# Reading the interface between a minibinder and a response regulatory domain

The starting design is a helical minibinder of 93 residues, set against a response regulatory domain-containing protein from the Bacteroidota/Chlorobiota group. The structures and binding effects described here all come from computation, not measurement.

Target: MGTENNPICLIEDNKAIRKMFGILLNKAGYQIQEFEDGKTAVEWLNSNTAKCIIVDILLPDMNGTEIMTAIRQHPDGDVVPIIAVTGFAHPSDREKYLALGFDDYISKPVDTTTFAKIVIQIIENKLAKK

Starting design: SEEEELSDLLQFFKALAKADKDDRIEIFEELSPEDIEEEYNKMSEETKSKFKYIIFEVLKDIDPEKVEEMFNELDSEELKEEFKEYLERYRRR

In silico complex, binder last:
């Protein structure tokens, strides 16, 4: 029962942005597990399953790529969608993050009218590749 | 890039200004003075001038009693002035 209702794991150190993302995703029907740093998020993910992981590239304790790498080492780590969130929105950055192992990226500032839909689409695209 | 110095708070308020009215209200009401002041104090003067315009767009539909509650709890005189200008404009209506 719980695997289909697994939360989105949201890793964002800015409290206001974290609250905004959580509200938008909760309204789209997702349960949210929030973290403000990479260390506690990685510890939680060692024993819990997320529907999707949304991670800020720049966190106070870890880079988001380190978190992605740690997650990908889990037995089913390649299955979970991992989305990078970044304020560095160069057009070439998408291909860089994909090459590193992220499933997609979302630039800040987000469009609040489309944010949840974009997250849903990334999740669905990952599942369809199975 | 030129957006690398963009404060997370400015990015947040830009996104919030474009949100649906109900979402904007709900998200704003979850904020604390600490959420706003820490990030505002990190802004450059150029960024603060942009923030002043954006904050009016965010606050225009917020219950003035909620805005006043935030105002009364702020420590930053500079940020209080931004909220004060909104409250005074609203009260003149």

Binder helices 2 and 3 lie against the target helix running from K15 to K27, with the binder's F12, A15 and I27 gathered around the target's M20. Helix 2 also reaches the target's K108 to V110, while acidic binder residues pair with the target's K19, K27 and K108.

Each round makes an edit to the parent sequence, meaning the best design so far, which is initially the starting design.

## The edges of the interface and the patch around the target's M20

Q: Does E39W tend to improve or spoil predicted binding?

A: It tends to spoil it. The binder's E39, in helix 4, only grazes the target's N14, and with tryptophan there the complex has no dependable placement. A large ring may suit this polar edge poorly, though no contacts are available to confirm that.

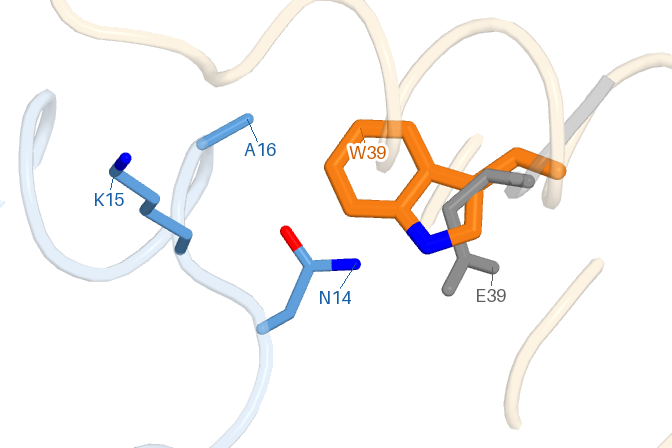
E39W near the target's N14, K15 and A16, with the variant laid onto the earlier pose, the old side chain gray, the new one orange and target residues blue. Throughout, dashed lines are the polar contacts of just the one model drawn; only those that persist from model to model count as bonds in the text.

Q: Does A19G push the modelled affinity up or down?

A: Down. The binder's A19 sits in a loop and rests against the target's T112, which glycine hardly reaches. Elsewhere, the binder's E39 gains a hydrogen bond to the target's N14, but that apparently cannot offset a lost methyl group and a looser loop.

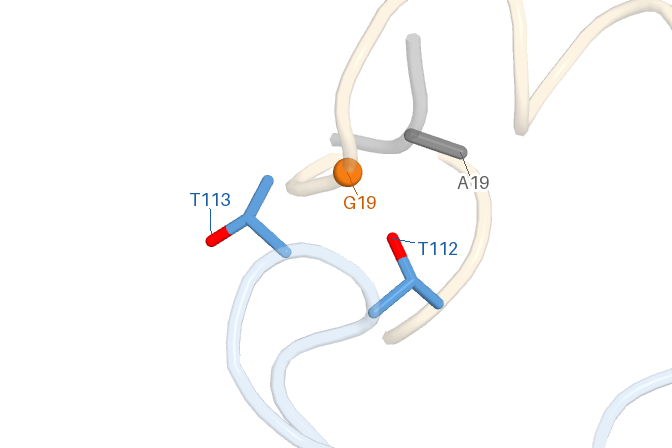
A19G beside the target's T112 and T113.

Q: Is F12H favourable or unfavourable for predicted binding?

A: Unfavourable. The binder's F12, in helix 2, lies across the target's A16, I17 and M20, and the histidine variant cannot be placed reliably. Histidine keeps a ring, but a smaller, polar one, probably a poorer match for these oily side chains.

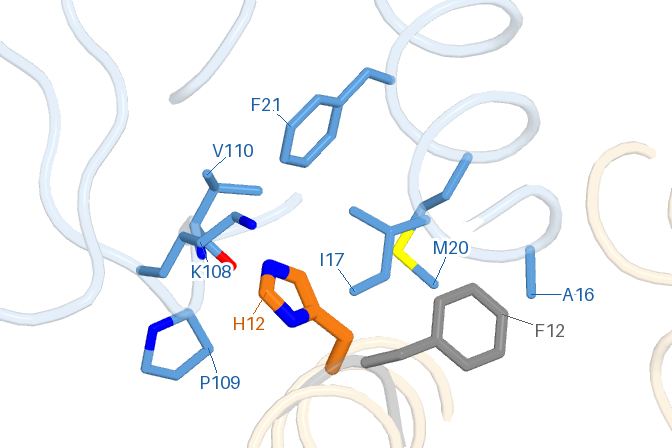
F12H among target residues including A16, I17, M20 and F21.

Q: Is R24L expected to improve binding or spoil it?

A: To spoil it, and the variant's position on the target becomes uncertain. The binder's R24, in helix 3, has no lasting contact with the target, so the interface offers no explanation.

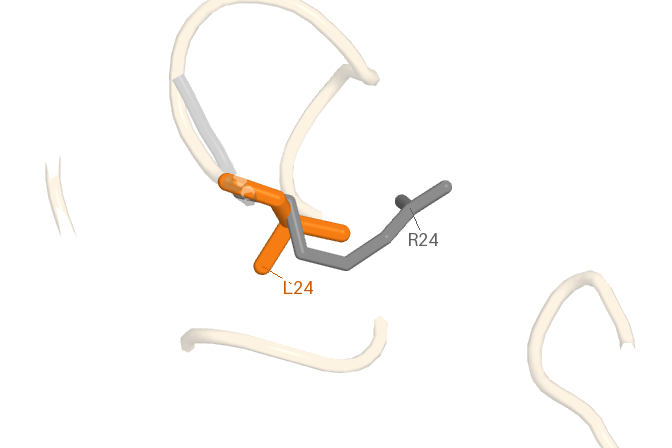
R24L, with no target residue close enough to be drawn.

Q: Which way does D23Y move the computed affinity?

A: Down, by a lot. The binder's D23, in helix 3, forms a salt bridge with the target's K27, and the tyrosine variant finds no convincing way to sit. Removing the negative charge opposite that lysine is a likely cost.

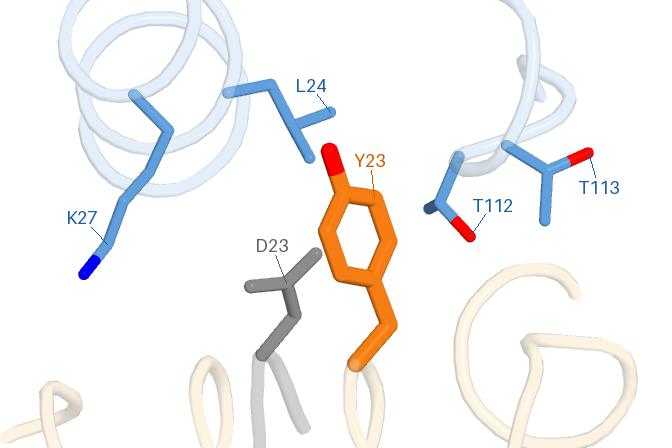
D23Y near the target's L24, K27, T112 and T113.

Q: Would you call F12R favourable or unfavourable for modelled binding?

A: Strongly unfavourable. The binder loses the ring that covers the target's A16, I17 and M20, and no trustworthy arrangement emerges. Burying arginine's charge in a hydrophobic patch is presumably expensive, especially with the target's K108 nearby.

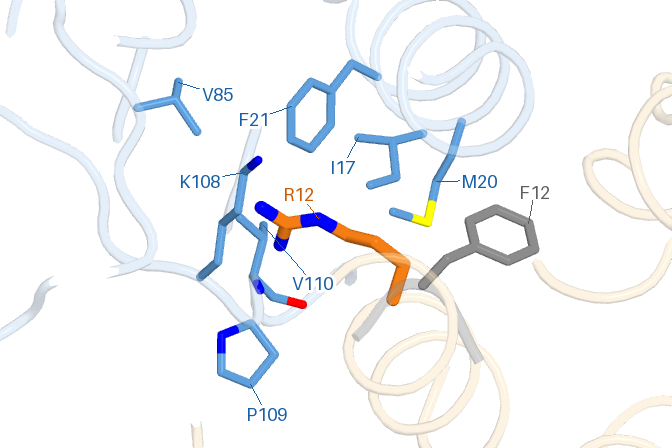
F12R among target residues including I17, M20, F21 and K108.

Q: Does E3P tend to help or harm predicted binding?

A: It seems to do neither, so the parent sequence stays. Position 3, in binder helix 1, makes no persistent target contact as either residue. Proline disrupts the middle of a helix but is often tolerated in the first turn, which may apply here.

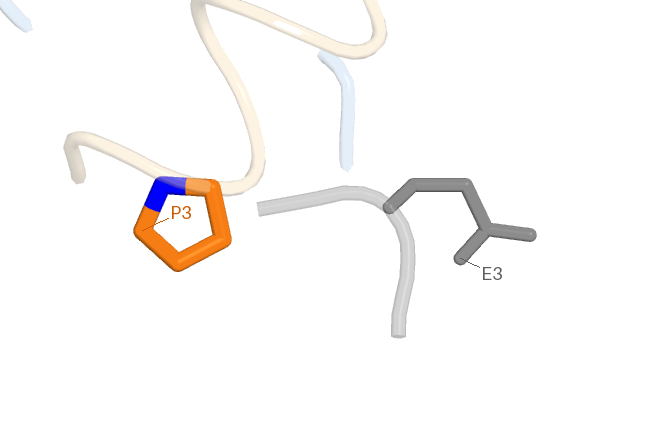
E3P, with the old binder laid onto the new pose and no target residue near enough to show.

Q: Does F12S raise or lower the expected affinity?

A: It lowers it sharply, leaving the binder's placement in doubt. Serine is too short to span the target's A16, I17 and M20. Histidine, arginine and serine all fall short of phenylalanine, suggesting that this binder position needs a large nonpolar side chain.

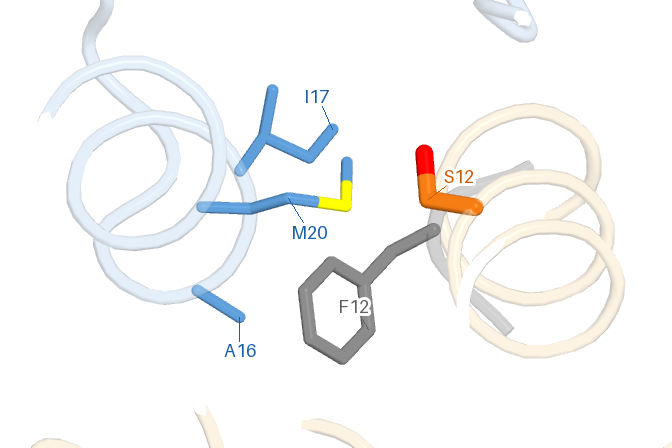
F12S opposite the target's A16, I17 and M20.

## The binder's loops and helix 2

Q: Is M43L favourable or unfavourable in the binding prediction?

A: Strongly favourable, and the edit joins the parent sequence. Neither methionine nor leucine holds a contact with the target from this binder loop. In neighbouring helix 4, however, the binder's D35 now leans against the target's K19, and its E39 hydrogen-bonds to the target's N14.

Leucine may settle that helix through packing within the binder. The hydrogen bond alone is unlikely to explain the gain, since it also appears with A19G.

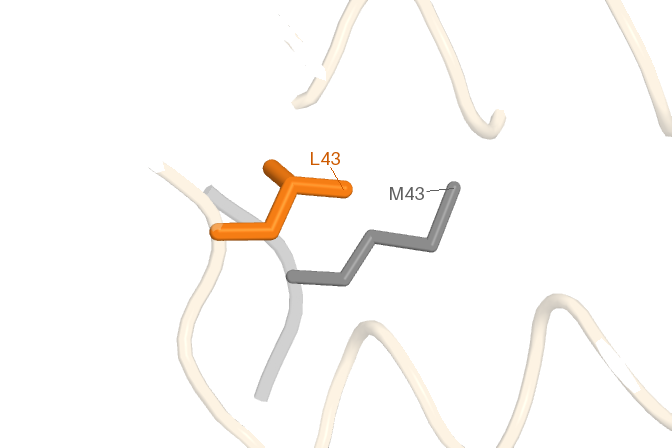
M43L, with no target residue within drawing range.

Q: Does K18Q improve or spoil modelled binding?

A: Apparently neither, and the edit is not kept. Position 18, in binder helix 2, has no regular target partner before or after. Trading one long polar side chain for another seems to matter little there.

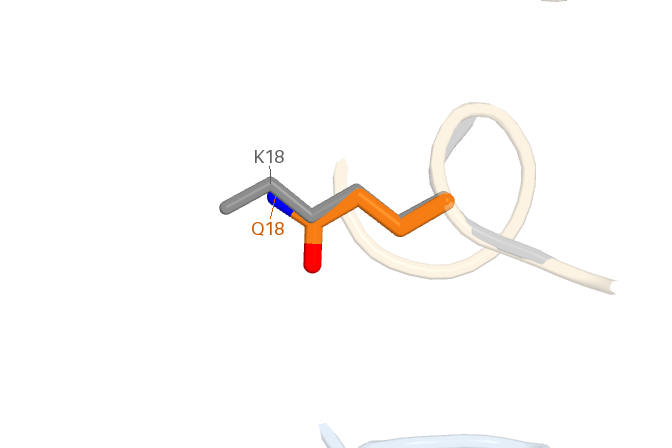
K18Q, with no target residue nearby to draw.

Q: Does A15V send the predicted affinity up or down?

A: Steeply down. The binder's A15, in helix 2, nestles against the target's M20 and V110, and valine leaves the complex without a well-defined arrangement. The space probably fits a methyl group and little more. Valine also branches next to the backbone, which helices accommodate less readily.

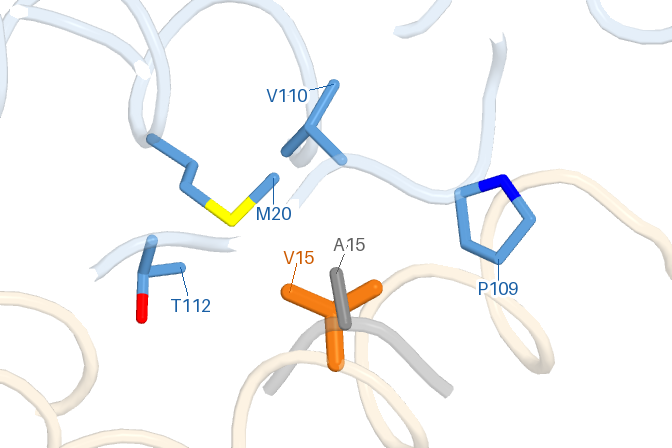
A15V beside the target's M20, P109, V110 and T112.

Q: Is L31V likely to be favourable or unfavourable for computed binding?

A: Unfavourable. Both residues touch the target's A16 from the binder loop before helix 4. With valine, though, the binder's D35 no longer leans on the target's K19, and the hydrogen bond from binder E39 to target N14 disappears. These are the gains seen with M43L, so leucine's longer reach may help position helix 4.

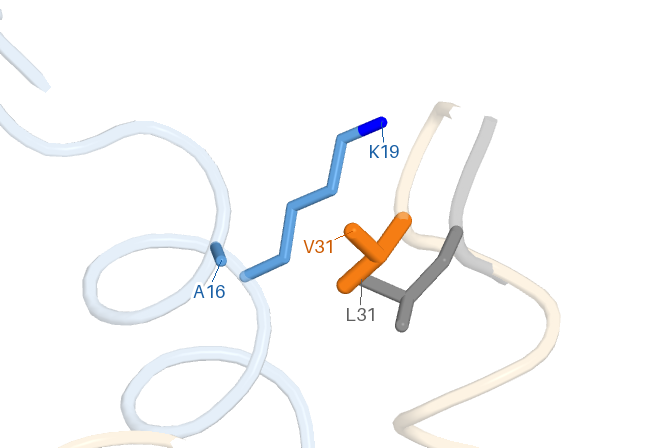
L31V next to the target's A16 and K19.

Q: Is D8E predicted to improve binding or spoil it?

A: To spoil it badly. The binder's D8, in helix 2, touches the target's N14 and I17 and forms a salt bridge with K108, despite lying near the acidic E12, D13 and D56. Glutamate keeps the bridge and the I17 contact but loses N14, and remains near E12 and D56.

The binder's Q11, K14 and D35 also lose close contact with the target's K108, P109 and K19, respectively. The charge is unchanged, so the extra length probably nudges the binder out of its seat.

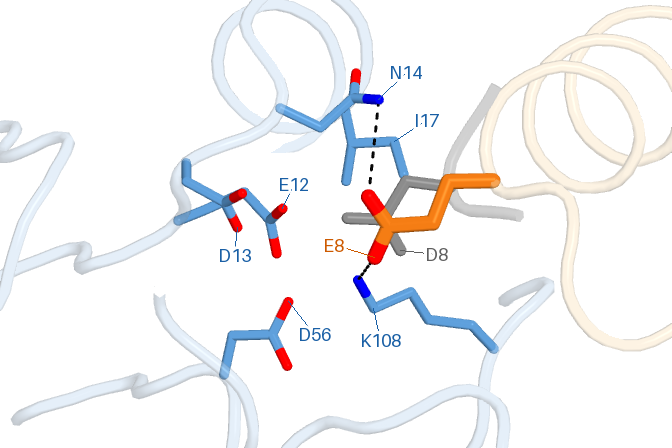
D8E among the target's E12, D13, N14, I17, D56 and K108.

Q: Does Q11N shift the modelled affinity up or down?

A: Up, and the parent sequence now carries M43L/Q11N. Going into this round, the binder's Q11, in helix 2, touches only the target's K108. Asparagine meets both K108 and P109. It offers the same amide on a shorter stalk, which may let the helix lie more snugly against the target.

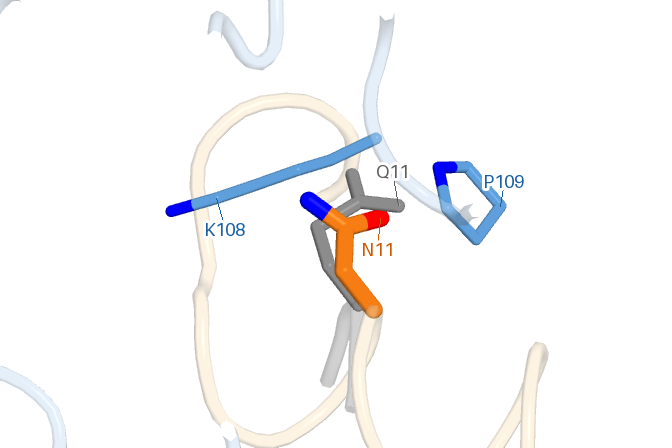
Q11N beside the target's K108 and P109.

## Contacts from helices 2, 3 and 4

Q: Is I27Y favourable or unfavourable for expected binding?

A: Very unfavourable. The binder's I27, in helix 3, fits against the target's M20 and I23, whereas the tyrosine variant has no reliable docking position. A long, rigid ring tipped with a hydroxyl may be too much for this compact hydrophobic site.

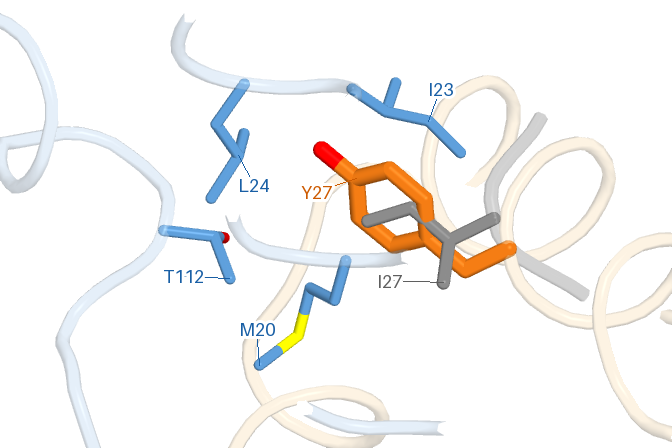
I27Y near the target's M20, I23, L24 and T112.

Q: On the current parent sequence, does D23Y tend to improve or spoil predicted binding?

A: It tends to spoil it, though the drop is smaller than before. This time the tyrosine can be placed, lying against the target's L24 and K27, and the binder's L16 gains contact with the target's M20. The salt bridge to K27 is gone, however, and the added nonpolar contact seems not to repay its loss.

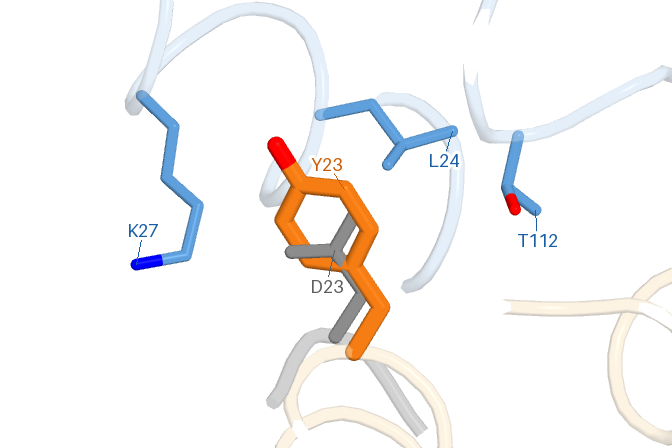
D23Y beside the target's L24, K27 and T112.

Q: Does A15T push the computed affinity up or down?

A: Down. Threonine keeps the binder's contacts with the target's M20 and V110 and even adds a hydrogen bond to the V110 backbone. Like valine, however, it is branched and larger than alanine, so crowding or helix strain plausibly outweighs the new bond.

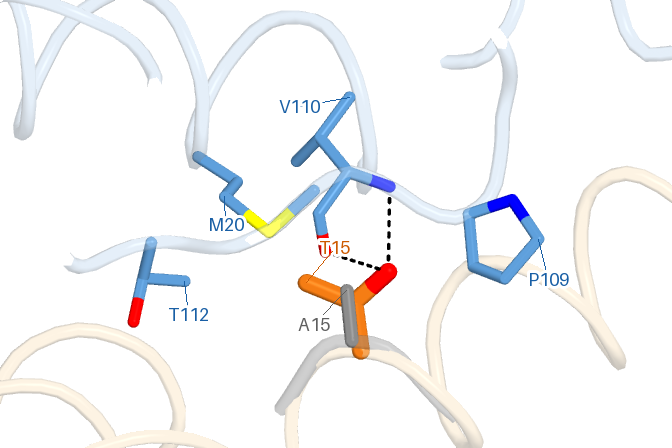
A15T against the target's M20, P109, V110 and T112.

Q: Is E39I favourable or unfavourable for modelled binding?

A: Heavily unfavourable. In the parent sequence, the binder's E39 just brushes the target's N14, while isoleucine meets A16 instead. The binder's E4 gains contact with the target's L58, and its D35 forms a salt bridge with K15. Meanwhile, the binder's L6, D8 and D35 lose close contact with the target's F88, N14 and K19, respectively.

Such scattered changes suggest that the whole binder shifts. Together with E39W, this hints that a polar side chain suits this edge better than a hydrophobic one.

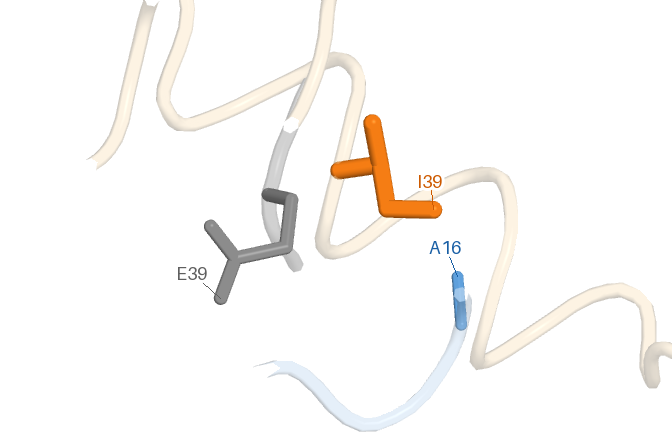
E39I near the target's A16, with the old binder laid onto the new pose.

## The whole interface

The best design overall carries M43L/Q11N. It is predicted to bind far better than the starting design, and its interface is modelled with confidence.

Final design: SEEEELSDLLNFFKALAKADKDDRIEIFEELSPEDIEEEYNKLSEETKSKFKYIIFEVLKDIDPEKVEEMFNELDSEELKEEFKEYLERYRRR

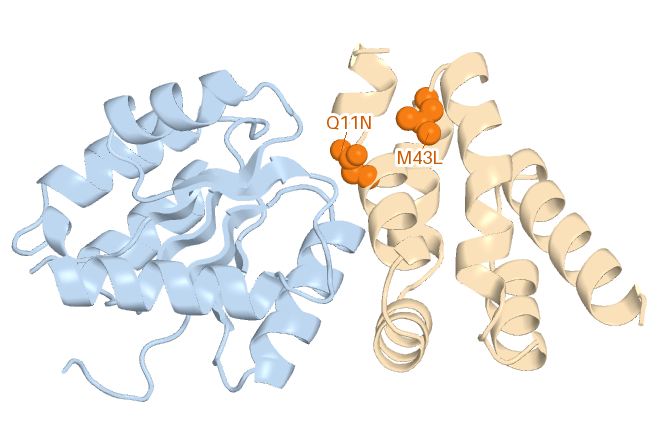
The final complex, with the target pale blue, the binder pale orange and the side chains that differ from the start shown as orange spheres.

The predictions favour a closely fitted hydrophobic centre over the target's A16, I17, M20, I23 and V110. On the binder, that means a large nonpolar ring at F12, a very small side chain at A15 and a compact aliphatic one at I27. In the loops, A19 supplies a methyl group to the target's T112, and L31 reaches its A16.

Around this centre, they favour short polar side chains facing the target's K108, namely the binder's D8 and N11, and an acid at D23 facing the target's K27. The binder's E26, E34 and D35 also pair with the target's K27, K15 and K19, respectively, although no round tests them. Off the interface, the binder does better with L43 than with methionine, and with R24 than with leucine.

The predictions argue against polar residues at binder position 12, extra bulk at 15 or 27, a longer acid at 8, trimming 19 or 31, and tyrosine at 23 or hydrophobic residues at 39. An added contact counts for little in these models when it costs the fit or charge pairing already in place.